# Mutations in a minibinder against a Pseudoalteromonas MOSC domain-containing protein

The target was a MOSC domain-containing protein from an unclassified Pseudoalteromonas.

Target sequence: MAVLCAIGFKHLKGGPIFEADKAKVTKAEGVNLGLPRKPSNRQVTILSLEQWLEACSALNITLPWFTRRANLLVSGIEFNAGHIGKVINIGDLQLLVTGETEPCYKMDWVHPGLSAALNCYFRAGVTCKVINNANIEVGNAMHITEQLSLF

Starting binder sequence: MTEEELKEIAEETLKGLWLSQLSLEIFARKMDMSPEDKAALYEIIYEVEEAYEKYDAIVEKYFGNDDDDDAD

In silico complex, binder last:
Amino acid sequence: MAVLCAIGFKHLKGGPIFEADKAKVTKAEGVNLGLPRKPSNRQVTILSLEQWLEACSALNITLPWFTRRANLLVSGIEFNAGHIGKVINIGDLQLLVTGETEPCYKMDWVHPGLSAALNCYFRAGVTCKVINNANIEVGNAMHITEQLSLF
Amino acid sequence: MTEEELKEIAEETLKGLWLSQLSLEIFARKMDMSPEDKAALYEIIYEVEEAYEKYDAIVEKYFGNDDDDDAD
Repeated sequence: MAVLCAIGFKHLKGGPIFEADKAKVTKAEGVNLGLPRKPSNRQVTILSLEQWLEACSALNITLPWFTRRANLLVSGIEFNAGHIGKVINIGDLQLLVTGETEPCYKMDWVHPGLSAALNCYFRAGVTCKVINNANIEVGNAMHITEQLSLF
Repeated sequence: MTEEELKEIAEETLKGLWLSQLSLEIFARKMDMSPEDKAALYEIIYEVEEAYEKYDAIVEKYFGNDDDDDAD
């Protein structure tokens, strides 16, 4: 069963990551706790705990999940290309999966080879666009459904 | 000293600032400390991030560093 494990946000561009137990997520601003993110294909990023651990294990290292600086951490799912175009549901929140997250070269500053280890098998997570306004809370169940095509 | 050697020095400095922020974040989250000390530590983290951003802007102006913050 997939669940929301953490919500990450920052007050400053490039600044430290903070965690919250709850957040409002909106179409206009994304995760509405710190710096807003306007609508885009990379409005909200989601990291799978299992896939983060796979990348670290490939290099025999241990690093906290917020090293990747994603907005949401989930467990109980491994992302793949088949999820692109589908809807991630977290509680009442709906997120359109728009693609695979490309890891930043700065991951190699943390450890040689980390960017490459993340840049495959969706280990760096997925990019999303917000479909509706909703509140989320750590522990919310998560599941993936088909996008309802209107046209 | 060559232009390439100067660019390398600048990039090593940027790397050091960015990694220092991450190390301080880890310390702040893992160390049991008073609320006052934790607040002070986060102020230090913000100062390091600000120094990184300012220096990166200077380096980009002279060396054309193409940094994508959305990819982290």

All structures were modelled, and every effect on binding is a prediction that has not been tested by experiment.

## E49->Y and D67->I

E49, on the binder's second helix, lay against target G14 and G15. D67, in the binder's acidic tail, hydrogen-bonded to target Y105 and formed a salt bridge with K106. The modelled interaction was about as strong as that of the starting design, which remained the reference. Y49 kept the glycine contacts and hydrogen-bonded to the backbone of target K13, while I67 found no lasting partner and binder Q21 lost its hydrogen bond to target G14. Gains and losses may have cancelled.

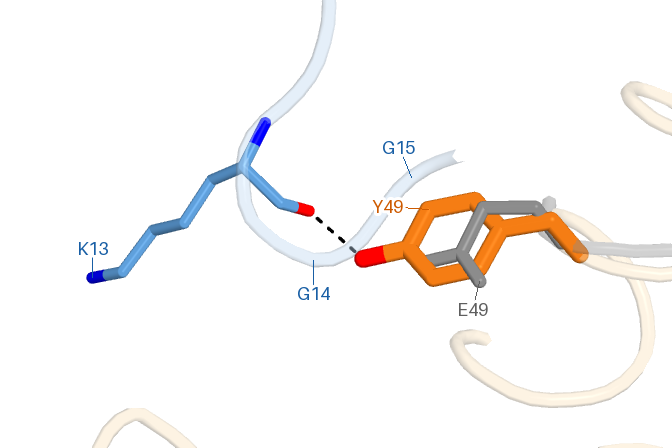
E49->Y beside target K13, G14 and G15, with the old side chain gray, the new one orange and target residues blue. These views use one predicted model apiece and draw its polar contacts as dashes; a bond that most other predictions lack is treated as absent in the text.

## L19->F and E25->K

On the binder's first helix, L19 touched target W109 and V110, while E25 contacted P16, the I17 backbone and, through a salt bridge, R69. The modelled interaction became much weaker, and the mutant could not be placed reliably. Lysine may have been repelled by target R69, or phenylalanine may have fitted poorly.

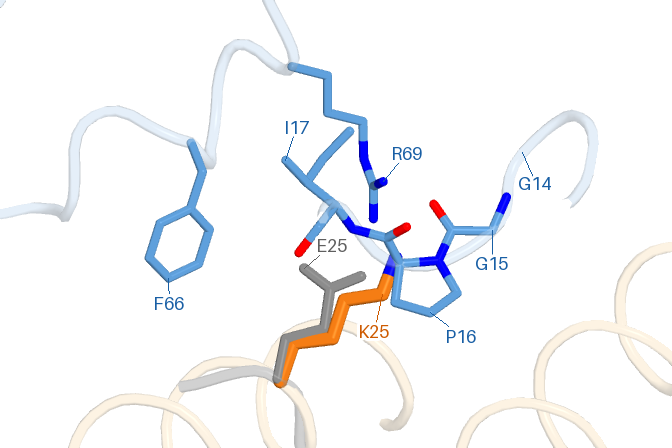
E25->K, laid onto the reference pose, near target P16, I17 and R69.

## Q21->H and E25->F

Binder Q21, also on the first helix, touched target G15 and hydrogen-bonded to the G14 backbone; E25 paired with target R69. These mutations weakened the modelled interaction. H21 only grazed target R69, and F25 rested on I17 and F66. Giving up both polar links probably cost more than the new packing returned.

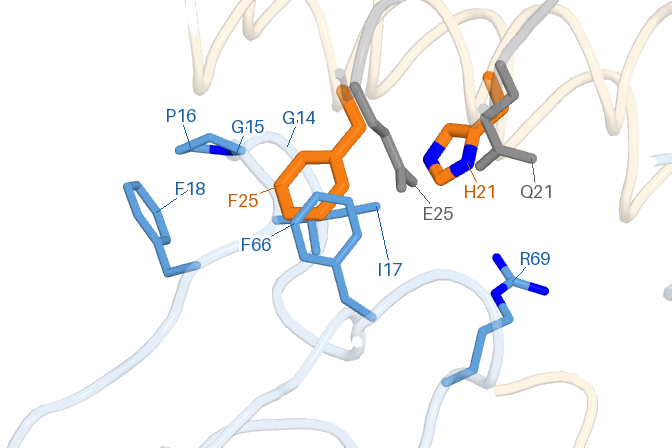
Q21->H and E25->F near target G14, I17, F66 and R69.

## W18->E and E53->Q

W18, on the binder's first helix, lay against target K106, W109 and V110, whereas E53, on the second, just brushed K13 and G14. A much weaker modelled interaction followed, with no dependable pose. Loss of the tryptophan was the likelier cause, since a small, charged glutamate cannot cover the same nonpolar surface.

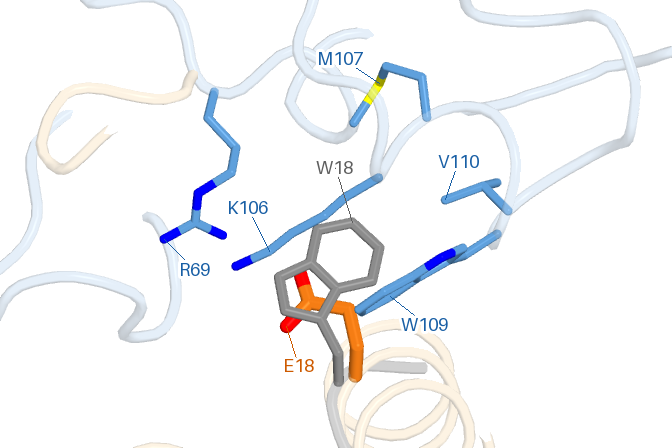
W18->E near target K106, W109 and V110.

## Y46->W, E53->P and D67->N

Y46, on the binder's second helix, touched target L12, P16 and F18. Binder E53 was peripheral, and D67 bonded to target Y105 and K106. The modelled interaction weakened and the pose became uncertain. Proline may have disturbed the helix, or tryptophan may have been too bulky; D67 had already been replaced once without net harm.

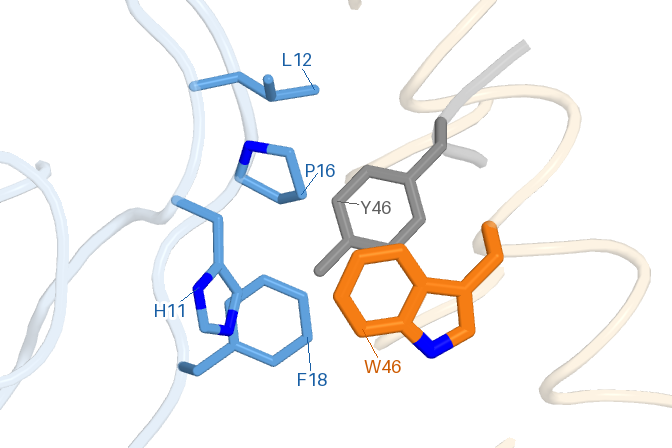
Y46->W near target L12, P16 and F18.

## Y52->W and D67->M

Both original binder residues engaged target K106, Y52 through a hydrogen bond from the second helix and D67 through a salt bridge. This mutant had a weaker modelled interaction and no trustworthy placement. Neither new side chain offers lysine an oxygen, so losing both partners at once may have mattered.

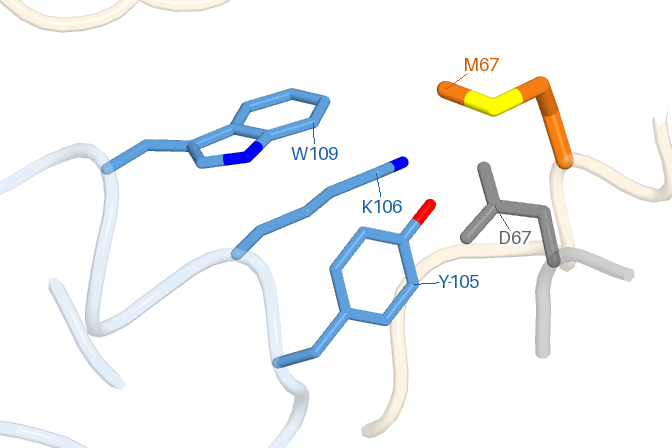
D67->M near target Y105, K106 and W109.

## L19->Q and D68->I

Binder L19 covered target W109 and V110, while D68 in the tail had no persistent contact. The modelled interaction was essentially unchanged, and the reference was kept. Q19 still touched target W109 and hydrogen-bonded to its backbone, perhaps compensating for the lost V110 contact. I68 remained unengaged.

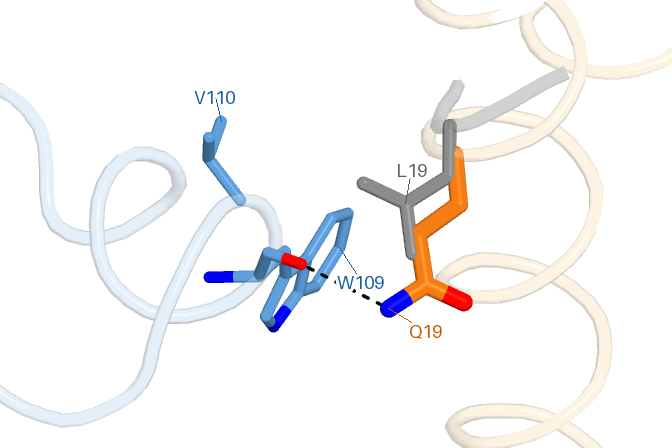
L19->Q beside target W109 and V110.

## E25->M, Y46->L and D56->R

Binder E25 contacted target P16, I17 and R69, and Y46 touched L12, P16 and F18. D56, on the binder's second helix, had no steady partner. The modelled interaction grew stronger, and this mutant became the reference.

M25 settled against target F18 and F66, L46 touched H11 and F18, and R56 stayed free. Binder W18, L22 and E49 also reached target R69, F66 and L12, respectively, although Q21 lost its bond to G14. Flexible methionine and compact leucine may have let the helices sit better on this nonpolar surface, but neither mutation was tested alone.

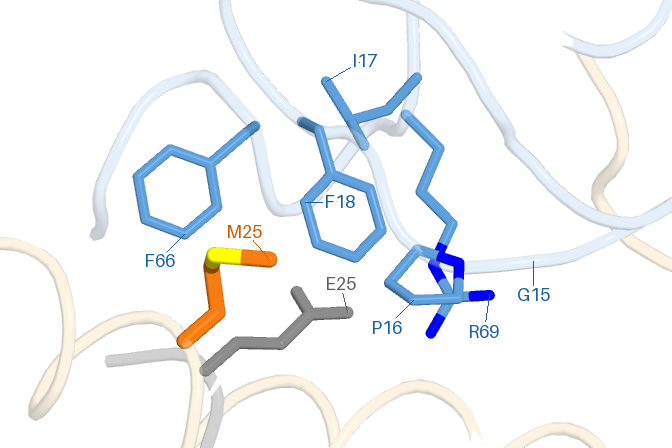
E25->M among target P16, F18, F66 and R69.

## L14->A and E50->K

L14, on the binder's first helix, skimmed target W109, and E50, on the second, skimmed L12. The modelled interaction held level, so the reference stood. A14 remained marginal and K50 leaned on target L12, suggesting that both positions lay at a tolerant rim.

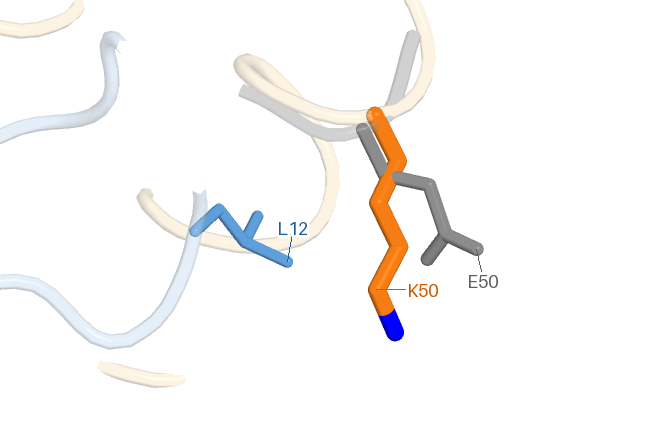
E50->K beside target L12.

## Q21->N, Y42->F and Y52->F

In the reference, binder Q21 touched target P16, Y42 on the second helix touched F18, and Y52 hydrogen-bonded to K106. The result was a weaker modelled interaction. The shorter N21 scarcely reached target P16, F42 kept its contact, and F52 had no stable partner. Binder L22 also left target F66. Reduced reach and the missing hydroxyl at position 52 may both have contributed.

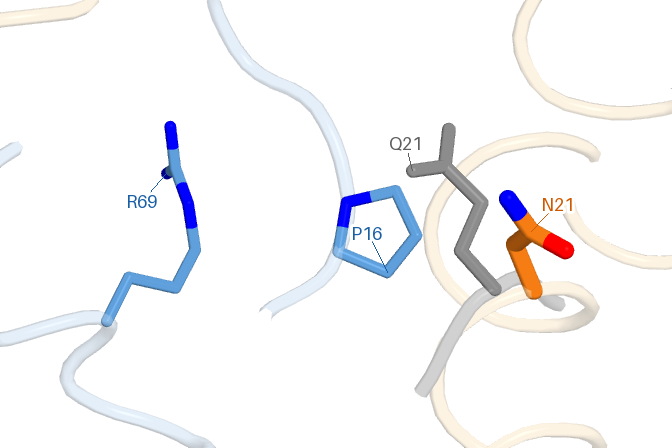
Q21->N near target P16 and R69.

## W18->D, I26->Y and E49->M

Binder W18 contacted target R69, K106, M107, W109 and V110. I26, on the binder's first helix, touched target P64 and F66, and E49 touched L12, G15 and P16. The modelled interaction weakened sharply, leaving no credible pose. An acid in place of the broad tryptophan ring was again the main suspect, though the other mutations could have added to the damage.

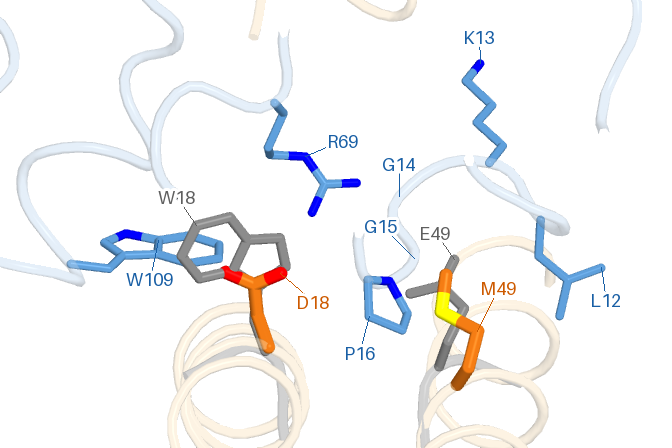
W18->D and E49->M near target L12, G15, P16, R69 and W109.

## I45->A and E49->P

On the binder's second helix, I45 touched target P16, and E49 lay along L12, G15 and P16. Together the mutations strengthened the modelled interaction, and both passed into the new reference.

A45 still touched target P16, and P49 fitted against G14, G15 and P16. Binder Q21 regained its hydrogen bond to target G14 and M25 reached P16, although some contacts disappeared, including the bond between binder Y52 and target K106. Smaller side chains may have let this glycine-rich loop approach more closely, outweighing proline's usual cost in a helix.

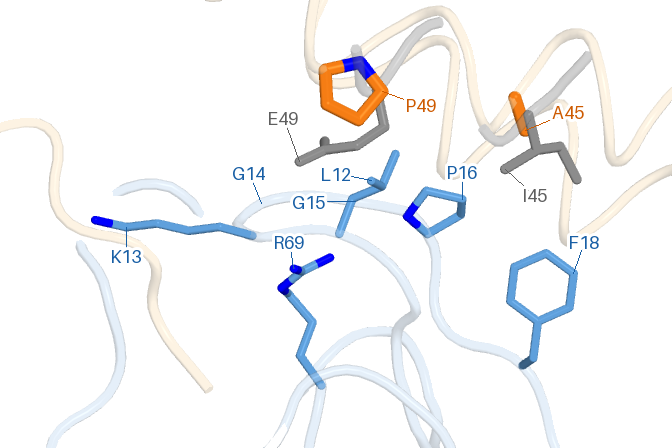
I45->A and E49->P beside target G14, G15 and P16.

## P49->L and D72->Q

Binder P49 rested on target G14, G15 and P16. The terminal D72 formed salt bridges with target K10 and R37 and backbone hydrogen bonds with R42 and R68. The modelled interaction was far weaker. L49 lost target P16, Q72 kept only a hydrogen bond to R37, and binder Q21 came away from G14 and G15. Neutralizing D72 probably loosened the tail from its basic site, and leucine may have shifted the fit along the target loop.

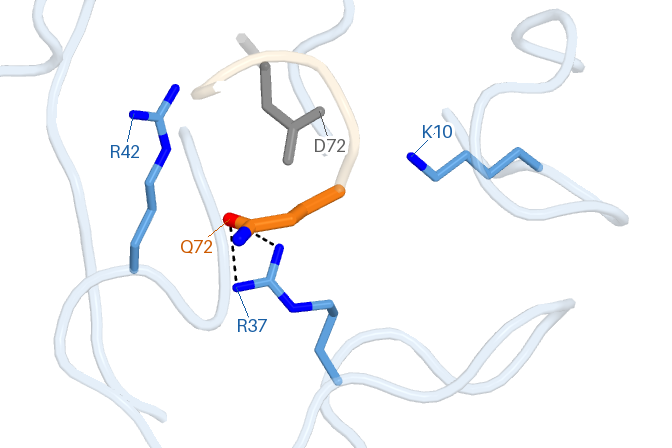
D72->Q, with the old binder laid onto the new pose, near target K10, R37 and R42.

## R29->N and A71->D

R29, on the binder's first helix, hydrogen-bonded to the target I17 backbone, touched F66 and formed a salt bridge with E19. Binder A71, in the tail, touched target C104. The modelled interaction became stronger, making this mutant the reference.

N29 only brushed target F66, but D71 lay against R69, forming a salt bridge and a backbone hydrogen bond. Another acid in this arginine-rich region plausibly explained the gain, although its effect was not separated from that of N29.

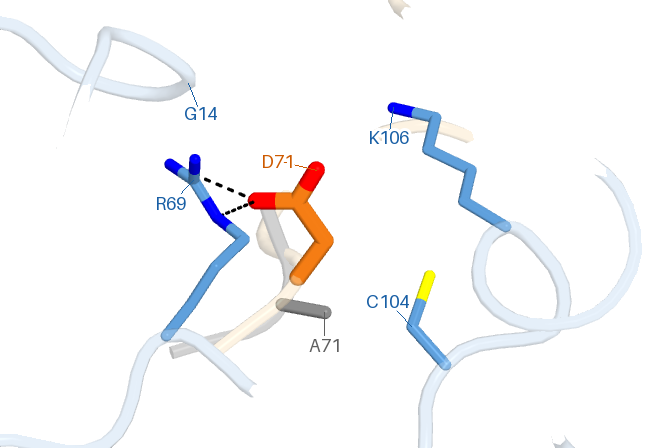
A71->D near target R69, C104 and K106.

## W18->H, Y42->R and D71->S

Binder W18 lay against target R69, K106, W109 and V110, Y42 touched F18, and D71 paired with R69. With these mutations the modelled interaction fell steeply, and no reliable pose emerged. A smaller ring, a charge beside target F18 and a lost salt bridge could each have been responsible.

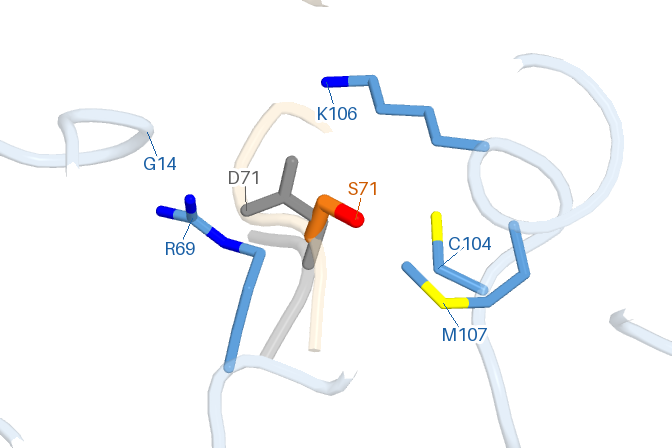
D71->S near target R69, C104 and K106.

## L19->H, L46->P and D72->E

Binder L19 touched target W109 and V110, and L46 touched H11, P16 and F18. D72 formed a salt bridge with target R42 and a backbone hydrogen bond with R68. The modelled interaction came out much weaker, with the binder's position unresolved. Proline may have distorted the second helix, histidine may have fitted poorly, or glutamate, despite keeping the charge, may have been too long.

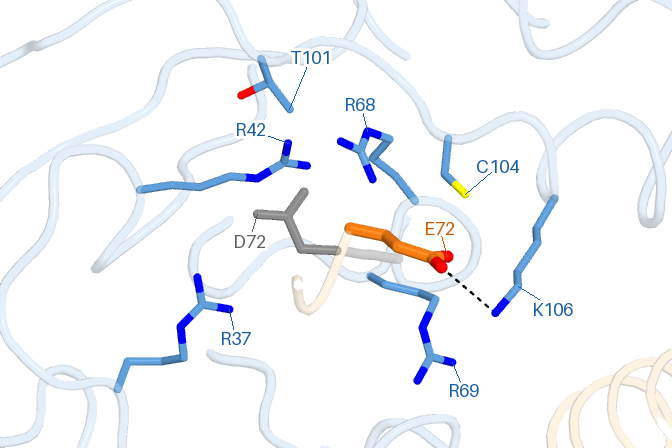
D72->E near target R37, R42 and R68.

## The final design and what the predictions favored

The best design carried E25->M, R29->N, I45->A, Y46->L, E49->P, D56->R and A71->D. Its pose was predicted with confidence, and its modelled interaction was much stronger than the starting design's.

Final binder sequence: MTEEELKEIAEETLKGLWLSQLSLMIFANKMDMSPEDKAALYEIALEVPEAYEKYRAIVEKYFGNDDDDDDD

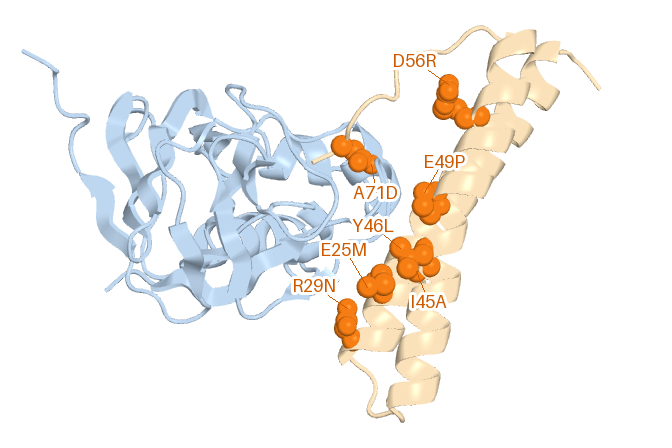
The final complex, with the target pale blue, the binder pale orange and side chains that differ from the start as orange spheres.

Against target W109, V110, F66 and P64, the predictions favored a nonpolar first-helix face made of binder W18, L19, L22 and I26. Every mutant lacking W18 had a much weaker modelled interaction. Position 19 tolerated glutamine, whereas mutants with a ring there fared badly.

Around the target segment from H11 to F18, they favored binder Q21 for a backbone hydrogen bond, flexible M25, aromatic Y42 and compact A45, L46 and P49. Binder Y52 was also best retained. For target K13, R42 and R69, they favored an acidic tail, with aspartates at binder positions 69, 71 and 72.

Because mutations always came in groups, these preferences remained inferences. The predictions argued against shrinking binder W18, placing lysine at 25, putting proline at 46 or 53, and removing the negative charge at 71 or 72.